# Mutations in a minibinder against a putative restriction endonuclease domain

The target was a putative restriction endonuclease domain-containing protein from Myxococcota.

Target sequence: MVAKGSTNARAATRLVATLGGPFALGTSGLSGWVILVQPQLRFGTNLLTPDLAAWRRERLPKVPDVGVIRVAPDWTCDVLSNTTRALDHERKVPVYAREGVRHVWLIDYGARRLEGLRLHGARYVSAGAWENDAIVKAEPFDETEIDLSVLWAR

Starting binder sequence: MFEFEEVAPGLYAAYFEDDGEYFLLFASENDSGLYVVLGAYILTDKEKIEEVIKKFVKKYKEYKKQ

Modelled complex:
Amino acid sequence: MVAKGSTNARAATRLVATLGGPFALGTSGLSGWVILVQPQLRFGTNLLTPDLAAWRRERLPKVPDVGVIRVAPDWTCDVLSNTTRALDHERKVPVYAREGVRHVWLIDYGARRLEGLRLHGARYVSAGAWENDAIVKAEPFDETEIDLSVLWAR
Amino acid sequence: MFEFEEVAPGLYAAYFEDDGEYFLLFASENDSGLYVVLGAYILTDKEKIEEVIKKFVKKYKEYKKQ
């Protein structure tokens, strides 16, 4: 049985590799972004830990000295590998919407599906959902093609 | 759930293998232990792992000099 953390770590790494790397060191496809691995996000009494979160560089020019981030990300990504993680994600979504997180990606490993959500007013609408081996351009990284087959374990 | 190892001063890499693929995730660490993603690679040739790490370390050192 594959460990849950191992599956999420592989999926997150595949995603970063596919996006072309958010390289703070140069002019990669995501050079205007700061991406954190499993950051602890603090919004009021809520503490949330997405698998990945990203900010436009000007919104997070210095990563804080303390272990929590109070600036709402521009993008979060969660990998759903089981029912417990799916329920946890459902609890996060209203908080993300209230805090103005514009883009939320949901990777359902079991269904081999990526869904991108976009904040519209006070709630999310689907900006697209793709399955299996689709080649996609998904907000907010839609200048980069994503080969979804890279995300799935064989 | 990343297991990072320092591969150069201030530069960390997490390494996984699965079904003939080798995953590398590069990050820097801030003072509070948060990992800032710098890049990632998936390789099918294990012998290229050291080459990729060396190239990334060189790139990182050049960046730090600026």

Every structure and effect reported here came from computational prediction, and none was measured.

## Aspartate 31 to arginine, leucine 38 to tyrosine

The binder's loop residue Asp31 sat near the target's like-charged Asp65, while Leu38, in strand 4, grazed the target's Pro22, Phe23 and Ala24. This design's predicted affinity was lower than that of the reference, the starting binder. It could not be placed reliably on the target, so any benefit from removing the charge repulsion went unseen.

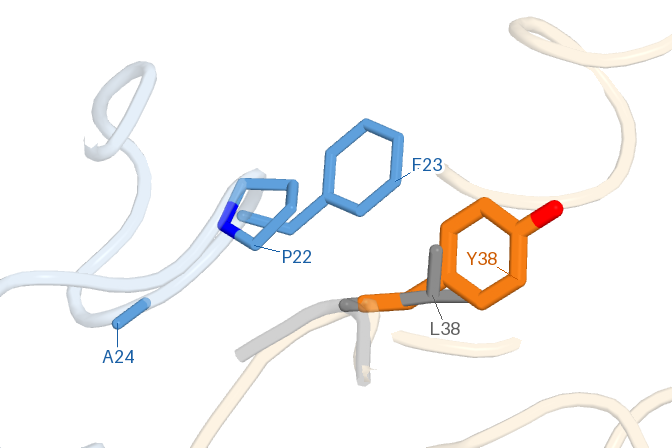
Leucine 38 to tyrosine near the target's Pro22, Phe23 and Ala24, with the old side chain gray, the new one orange and target residues blue. Each close-up shows one of several predicted models, with close polar atoms joined by dashes; some don't hold up in repeat predictions, and the text doesn't count them.

## Glutamate 21 to valine, lysine 59 to glutamate

Glu21, in binder strand 3, formed a salt bridge with the target's Arg14, and Lys59, in the helix, lay against the target's Phe23. The mutations were expected to weaken binding. No dependable pose emerged. Valine cannot form a salt bridge, a plausible cost, though the charge reversal at 59 may also have mattered.

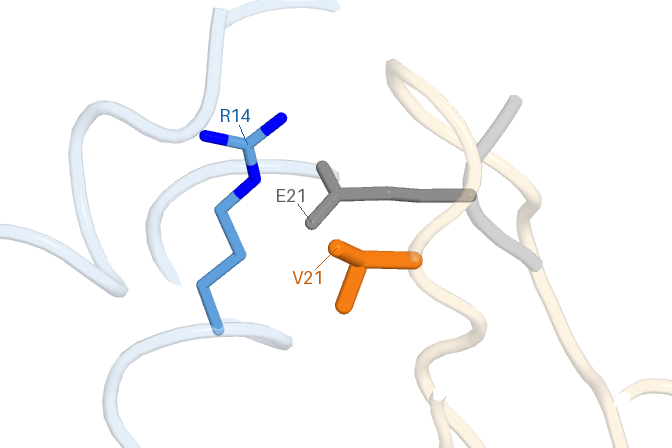
Glutamate 21 to valine beside the target's Arg14.

## Leucine 24 to lysine, isoleucine 42 to valine

Leu24, in binder strand 3, brushed the target's Thr13, and Ile42, in strand 4, rested on the target's Arg14 and Ala17. The design was predicted to bind much worse, and its placement was uncertain. Lysine may have been unwelcome near a target helix bearing arginines, or the smaller valine may have covered that helix less well.

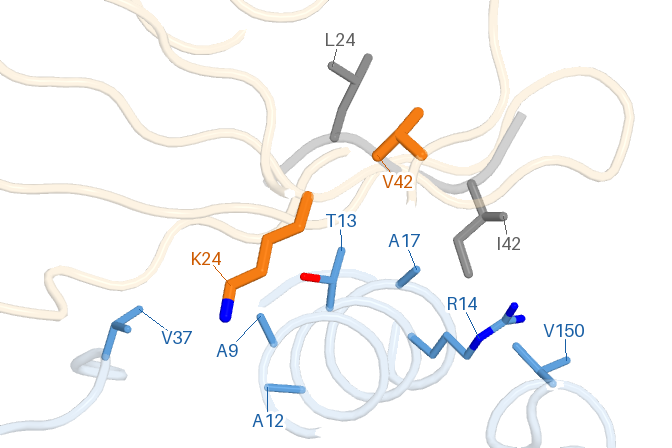
Isoleucine 42 to valine and leucine 24 to lysine, overlaid on the earlier design's pose, near target residues including Thr13, Arg14 and Ala17.

## Tyrosine 15 to alanine, leucine 34 to asparagine

Tyr15, in binder strand 2, had no consistent target contact. Leu34, in strand 4, touched the target's Val63 and Ile69. Modelled affinity rose, and this design became the reference.

Ala15 and the binder's Glu17 now made backbone hydrogen bonds with the target's Ala3. Asn34 lay against the target's Leu36 and Val63 and hydrogen-bonded to the backbone of Val66. Removing the tyrosine may have let the target's N-terminus settle alongside strand 2, while the amide suited a loop with exposed backbone. Either mutation could have supplied the gain.

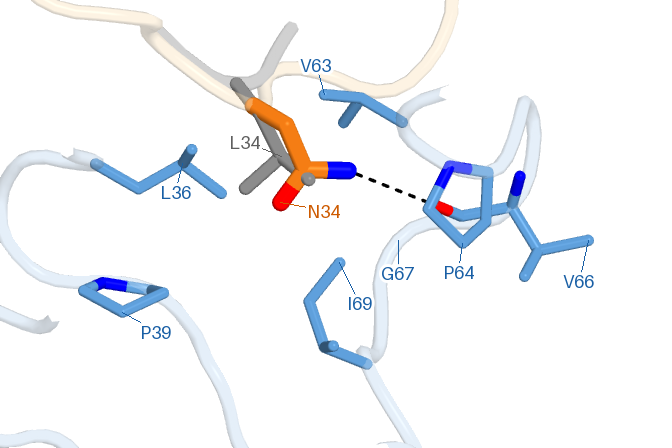
Leucine 34 to asparagine among target residues including Leu36, Val63, Val66 and Ile69.

## Leucine 38 to lysine, isoleucine 42 to proline

In the new reference, the binder's Leu38 made a backbone hydrogen bond with the target's Ala24 and touched its Leu25, while Ile42 met its Arg14. The pair was expected to reduce affinity. Lys38 only skimmed target residues 22 to 24 and lost the hydrogen bond, whereas Pro42 contacted Arg14 and Ala17. Lysine probably suited the nonpolar patch poorly, and proline may have distorted the strand.

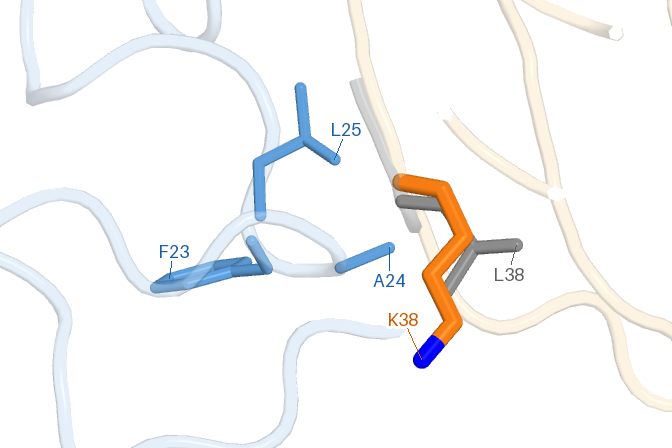
Leucine 38 to lysine beside the target's Phe23, Ala24 and Leu25.

## Glutamate 21 to lysine, asparagine 34 to aspartate

The binder's Glu21 paired with the target's Arg10 and Arg14, and Asn34 bonded to the backbone of the target's Val66. The design was computed to bind far more weakly, with no trustworthy pose. Both mutations looked unfavorable: lysine brought positive charge toward the arginines, and aspartate removed a hydrogen-bond donor while adding charge beside nonpolar residues.

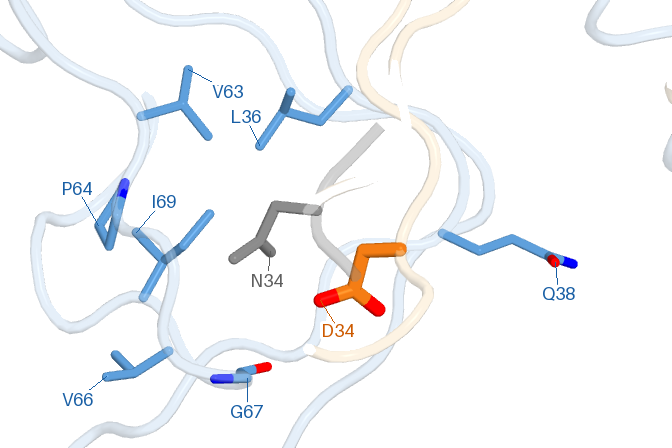
Asparagine 34 to aspartate near target residues including Leu36, Val63 and Val66.

## Valine 37 to threonine, tyrosine 41 to methionine

In binder strand 4, Val37 paired backbones with the target's Ile35 and touched its Val16, Ile35 and Val37. Tyr41 covered the target's Pro22 and Phe23. Predicted affinity fell far below the reference's.

Thr37 kept the same contacts, but Met41 reached only Pro22, and the binder's Glu21 lost its bridge to the target's Arg10. A hydroxyl among hydrophobic side chains may have been costly despite threonine's similar shape, as may the loss of the aromatic ring.

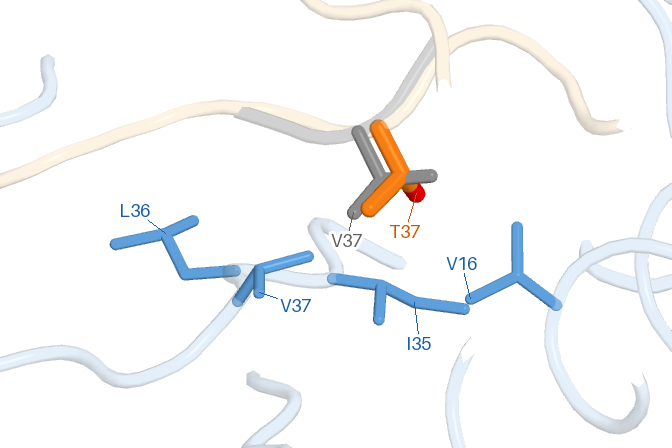
Valine 37 to threonine with the target's Val16, Ile35, Leu36 and Val37.

## Glutamate 17 to methionine, phenylalanine 56 to leucine

Glu17, in binder strand 2, made backbone hydrogen bonds with the target's Ala3 and Gly5. Phe56, in the helix, had no consistent target contact in this reference. The mutations were expected to weaken binding greatly.

Met17 kept those bonds and added contact with the target's Val2, and Leu56 reached the target's Leu25. However, the binder's Asp18 and Glu21 lost polar links to the target's Arg10. The local gains did not explain the result, though those losses might have contributed.

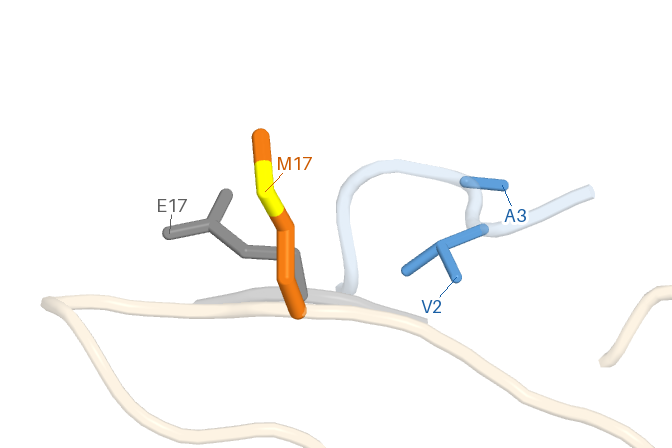
Glutamate 17 to methionine beside the target's Val2 and Ala3.

## Methionine 1 to aspartate, tyrosine 22 to leucine

The binder's Met1 nestled against the target's Asn8, Ala9, Gln38 and Asp51, and Tyr22, in strand 3, touched the target's Val2. The design was predicted to bind much less well. Leu22 still met Val2, but Asp1 made only glancing contacts, and polar links to the target's Gly5 and Arg10 disappeared. A short, charged side chain probably replaced methionine poorly, especially near an acidic target residue.

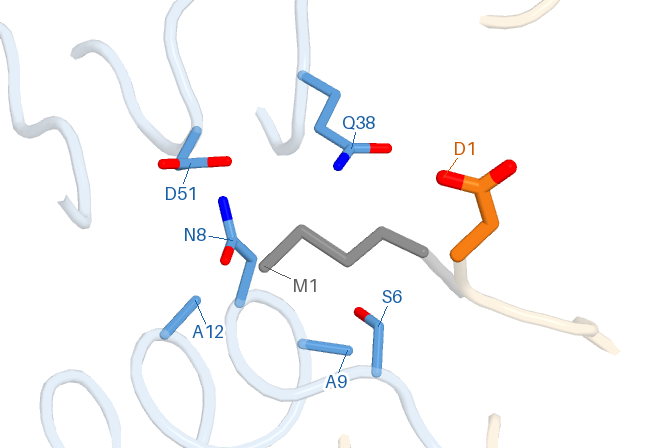
Methionine 1 to aspartate near target residues including Asn8, Ala9, Gln38 and Asp51.

## Asparagine 34 to methionine, isoleucine 42 to tyrosine

The binder's Asn34 touched the target's Leu36 and Val63 and bonded to its Val66, while Ile42 leaned on its Arg14. Computed affinity dropped sharply. Met34 shifted to the target's Gly67 and Ile69 without the hydrogen bond, and Tyr42 scarcely reached the target's Ala17. Larger side chains apparently fitted these sites less well, although their separate costs were unknown.

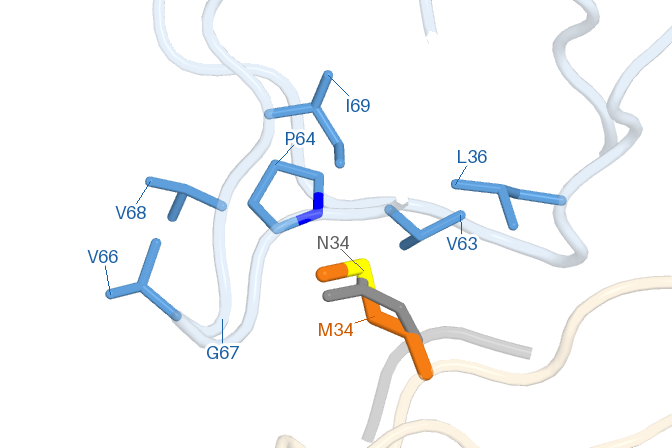
Asparagine 34 to methionine among target residues including Val66, Gly67 and Ile69.

## Alanine 14 to phenylalanine, tyrosine 35 to lysine

Ala14, in binder strand 2, made no lasting target contact, and Tyr35, in strand 4, paired through its backbone with the target's Val37. The mutations were expected to improve binding, and the design became the reference.

Phe14 contacted the target's Ala3, Gly5, Ala9 and Thr13, and Lys35 preserved the pairing. The binder's Met1 traded several side-chain contacts for backbone bonding with the target's Ser6. The ring probably filled space between the target's N-terminus and helix, though it was never tried without the lysine.

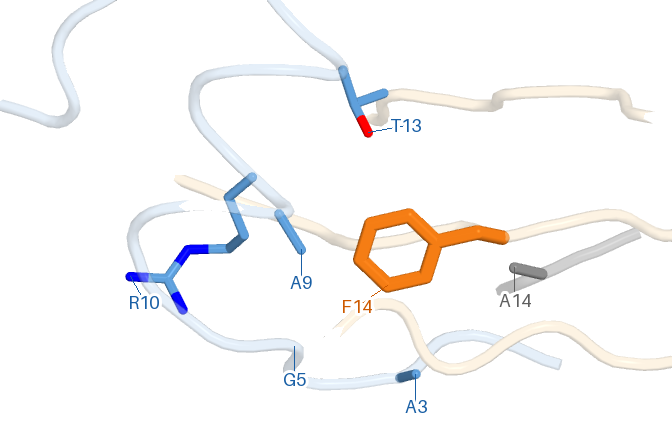
Alanine 14 to phenylalanine with the target's Ala3, Gly5, Ala9, Arg10 and Thr13.

## Lysine 35 to histidine, valine 37 to glutamate

The binder's Lys35 and Val37 paired backbones with the target's Val37 and Ile35, respectively, and the valine's side chain also touched Ile35. The design was modelled as binding far worse. Both pairings survived, but Glu37 lay against the target's Val16 and Ile35. Placing a carboxylate in such nonpolar surroundings was the likelier penalty, consistent with the earlier threonine design.

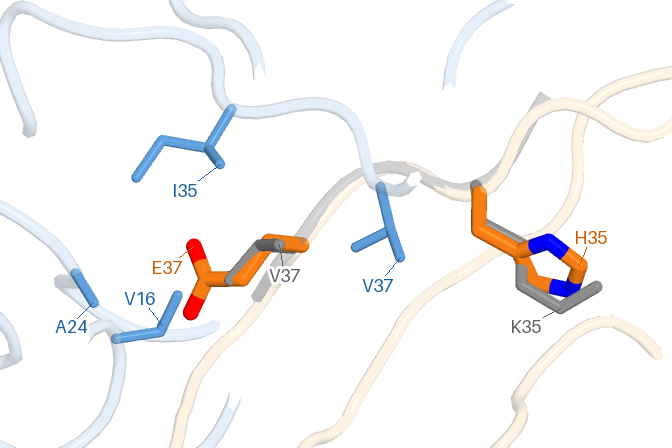
Valine 37 to glutamate and lysine 35 to histidine near the target's Val16, Ala24, Ile35 and Val37.

## Alanine 15 to valine, aspartate 18 to glutamate

In binder strand 2, Ala15 made a backbone bond with the target's Ala3. Asp18 formed salt bridges with the target's Arg10 and Arg14 and rested against the latter. Predicted affinity exceeded the reference's, and this design took its place.

Val15 kept its bond and added contact with the target's Met1 and Val2. Glu18 retained the salt bridges and now lay along Arg10. Valine favors strands and perhaps offered useful surface without tyrosine's bulk, while glutamate's extra reach may have suited the arginines.

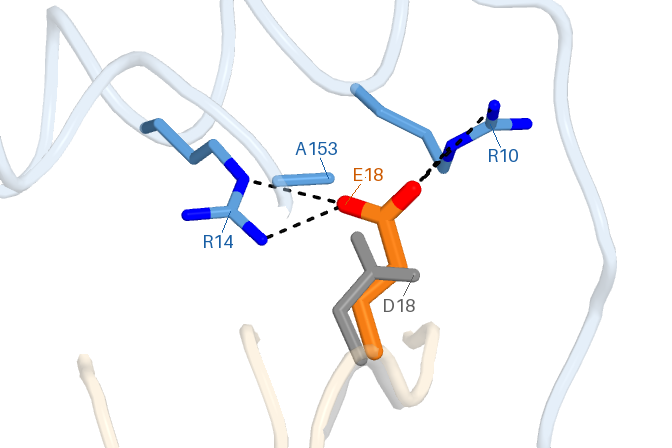
Aspartate 18 to glutamate with the target's Arg10, Arg14 and Ala153.

## Phenylalanine 23 to tyrosine, leucine 24 to valine

In binder strand 3, Phe23 lay against the target's Arg14, and Leu24 lightly touched the target's Thr13. The mutations were expected to leave binding about as it was, and the reference stayed. Tyr23 added a hydrogen bond to Arg14, while Val24 had no persistent target contact. An exposed hydrogen bond competes with water and may have added little, or the two effects may have cancelled.

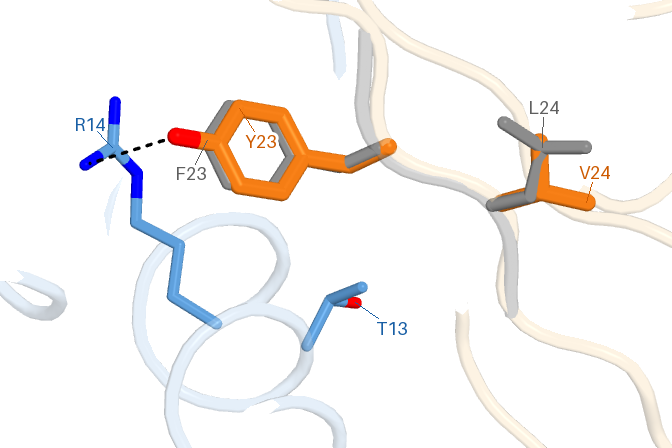
Phenylalanine 23 to tyrosine and leucine 24 to valine beside the target's Thr13 and Arg14.

## Lysine 35 to arginine, tyrosine 41 to glutamate

The binder's Lys35 paired with the backbone of the target's Val37, and Tyr41 rested on the target's Pro22. The design was predicted to bind less well. Arg35 kept the pairing and added side-chain contact with Val37, but Glu41 fell away from the target, and some contacts of the binder's Met1 and Glu3 were lost. As with methionine at 41, the missing ring was a plausible cause.

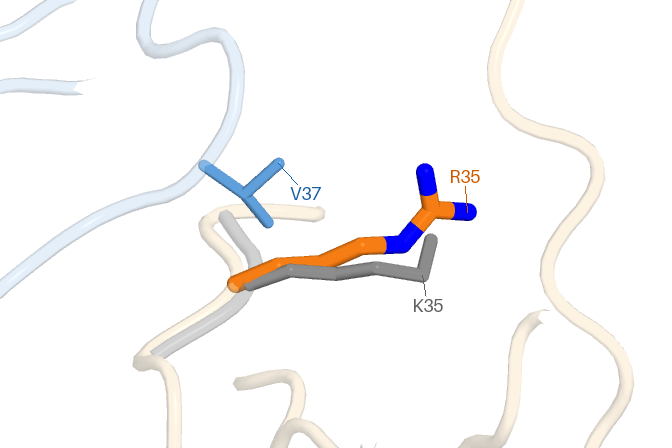
Lysine 35 to arginine beside the target's Val37.

## Methionine 1 to tryptophan, asparagine 34 to aspartate

The binder's Met1 bonded through its backbone to the target's Ser6, and Asn34 still met the target's Leu36, Val63 and Val66. Modelled affinity was far lower than the reference's. Trp1 kept backbone pairing with Ser6 and touched the target's Asn8, but Asp34 lost the Val66 bond and made only faint contacts. Aspartate's second appearance in a much weaker design cast suspicion on it, without clearing tryptophan.

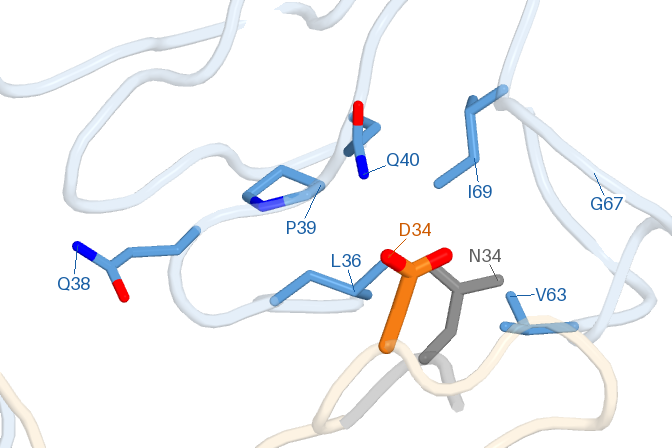
Asparagine 34 to aspartate near target residues including Leu36, Gln40, Val63 and Ile69.

## The resulting binder

The best design was the reference established by alanine 15 to valine and aspartate 18 to glutamate. It differed from the start at Phe14, Val15, Glu18, Asn34 and Lys35. It was predicted to bind far better than the starting binder, and its interface was modelled with confidence.

Final binder sequence: MFEFEEVAPGLYAFVFEEDGEYFLLFASENDSGNKVVLGAYILTDKEKIEEVIKKFVKKYKEYKKQ

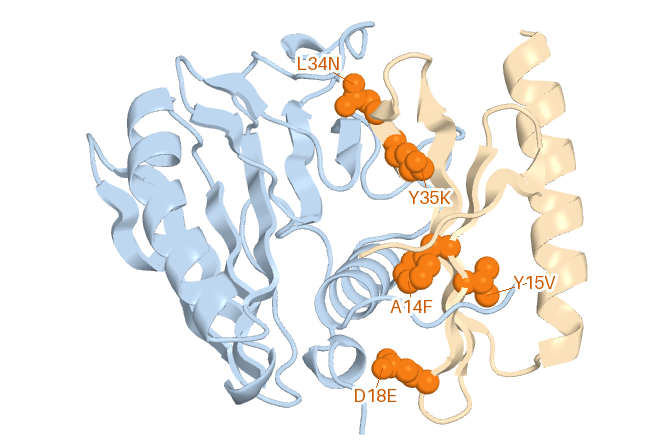
The final complex, with the target pale blue, the binder pale orange and side chains that differ from the start as orange spheres.

## What the target wanted

Because mutations came in pairs, preferences at single positions remained inferences. The predictions favored backbone pairing at two sites: binder positions 35 and 37 with the target's Val37 and Ile35, and position 15 with the target's Ala3. Around these, they favored a nonpolar valine at binder position 37, a modest hydrophobic residue at 15 and an aromatic ring at 14. They also favored a neutral amide at 34 for the backbone of the target's Val66, and acidic residues at 18 and 21 near the target's Arg10 and Arg14. The best design kept Leu38, Tyr41 and Ile42 against the target's Ala24, Pro22 and Ala17, respectively, and position 23 appeared to accept phenylalanine or tyrosine.

Predicted binding suffered in designs with a polar or charged residue at binder position 37, aspartate or methionine at 34, no acid at 21, lysine at 24, or replacements at 1, 38, 41 or 42. Added contacts alone were a poor guide, and the predictions favored side chains that matched the local chemistry while preserving the existing hydrogen bonds and salt bridges.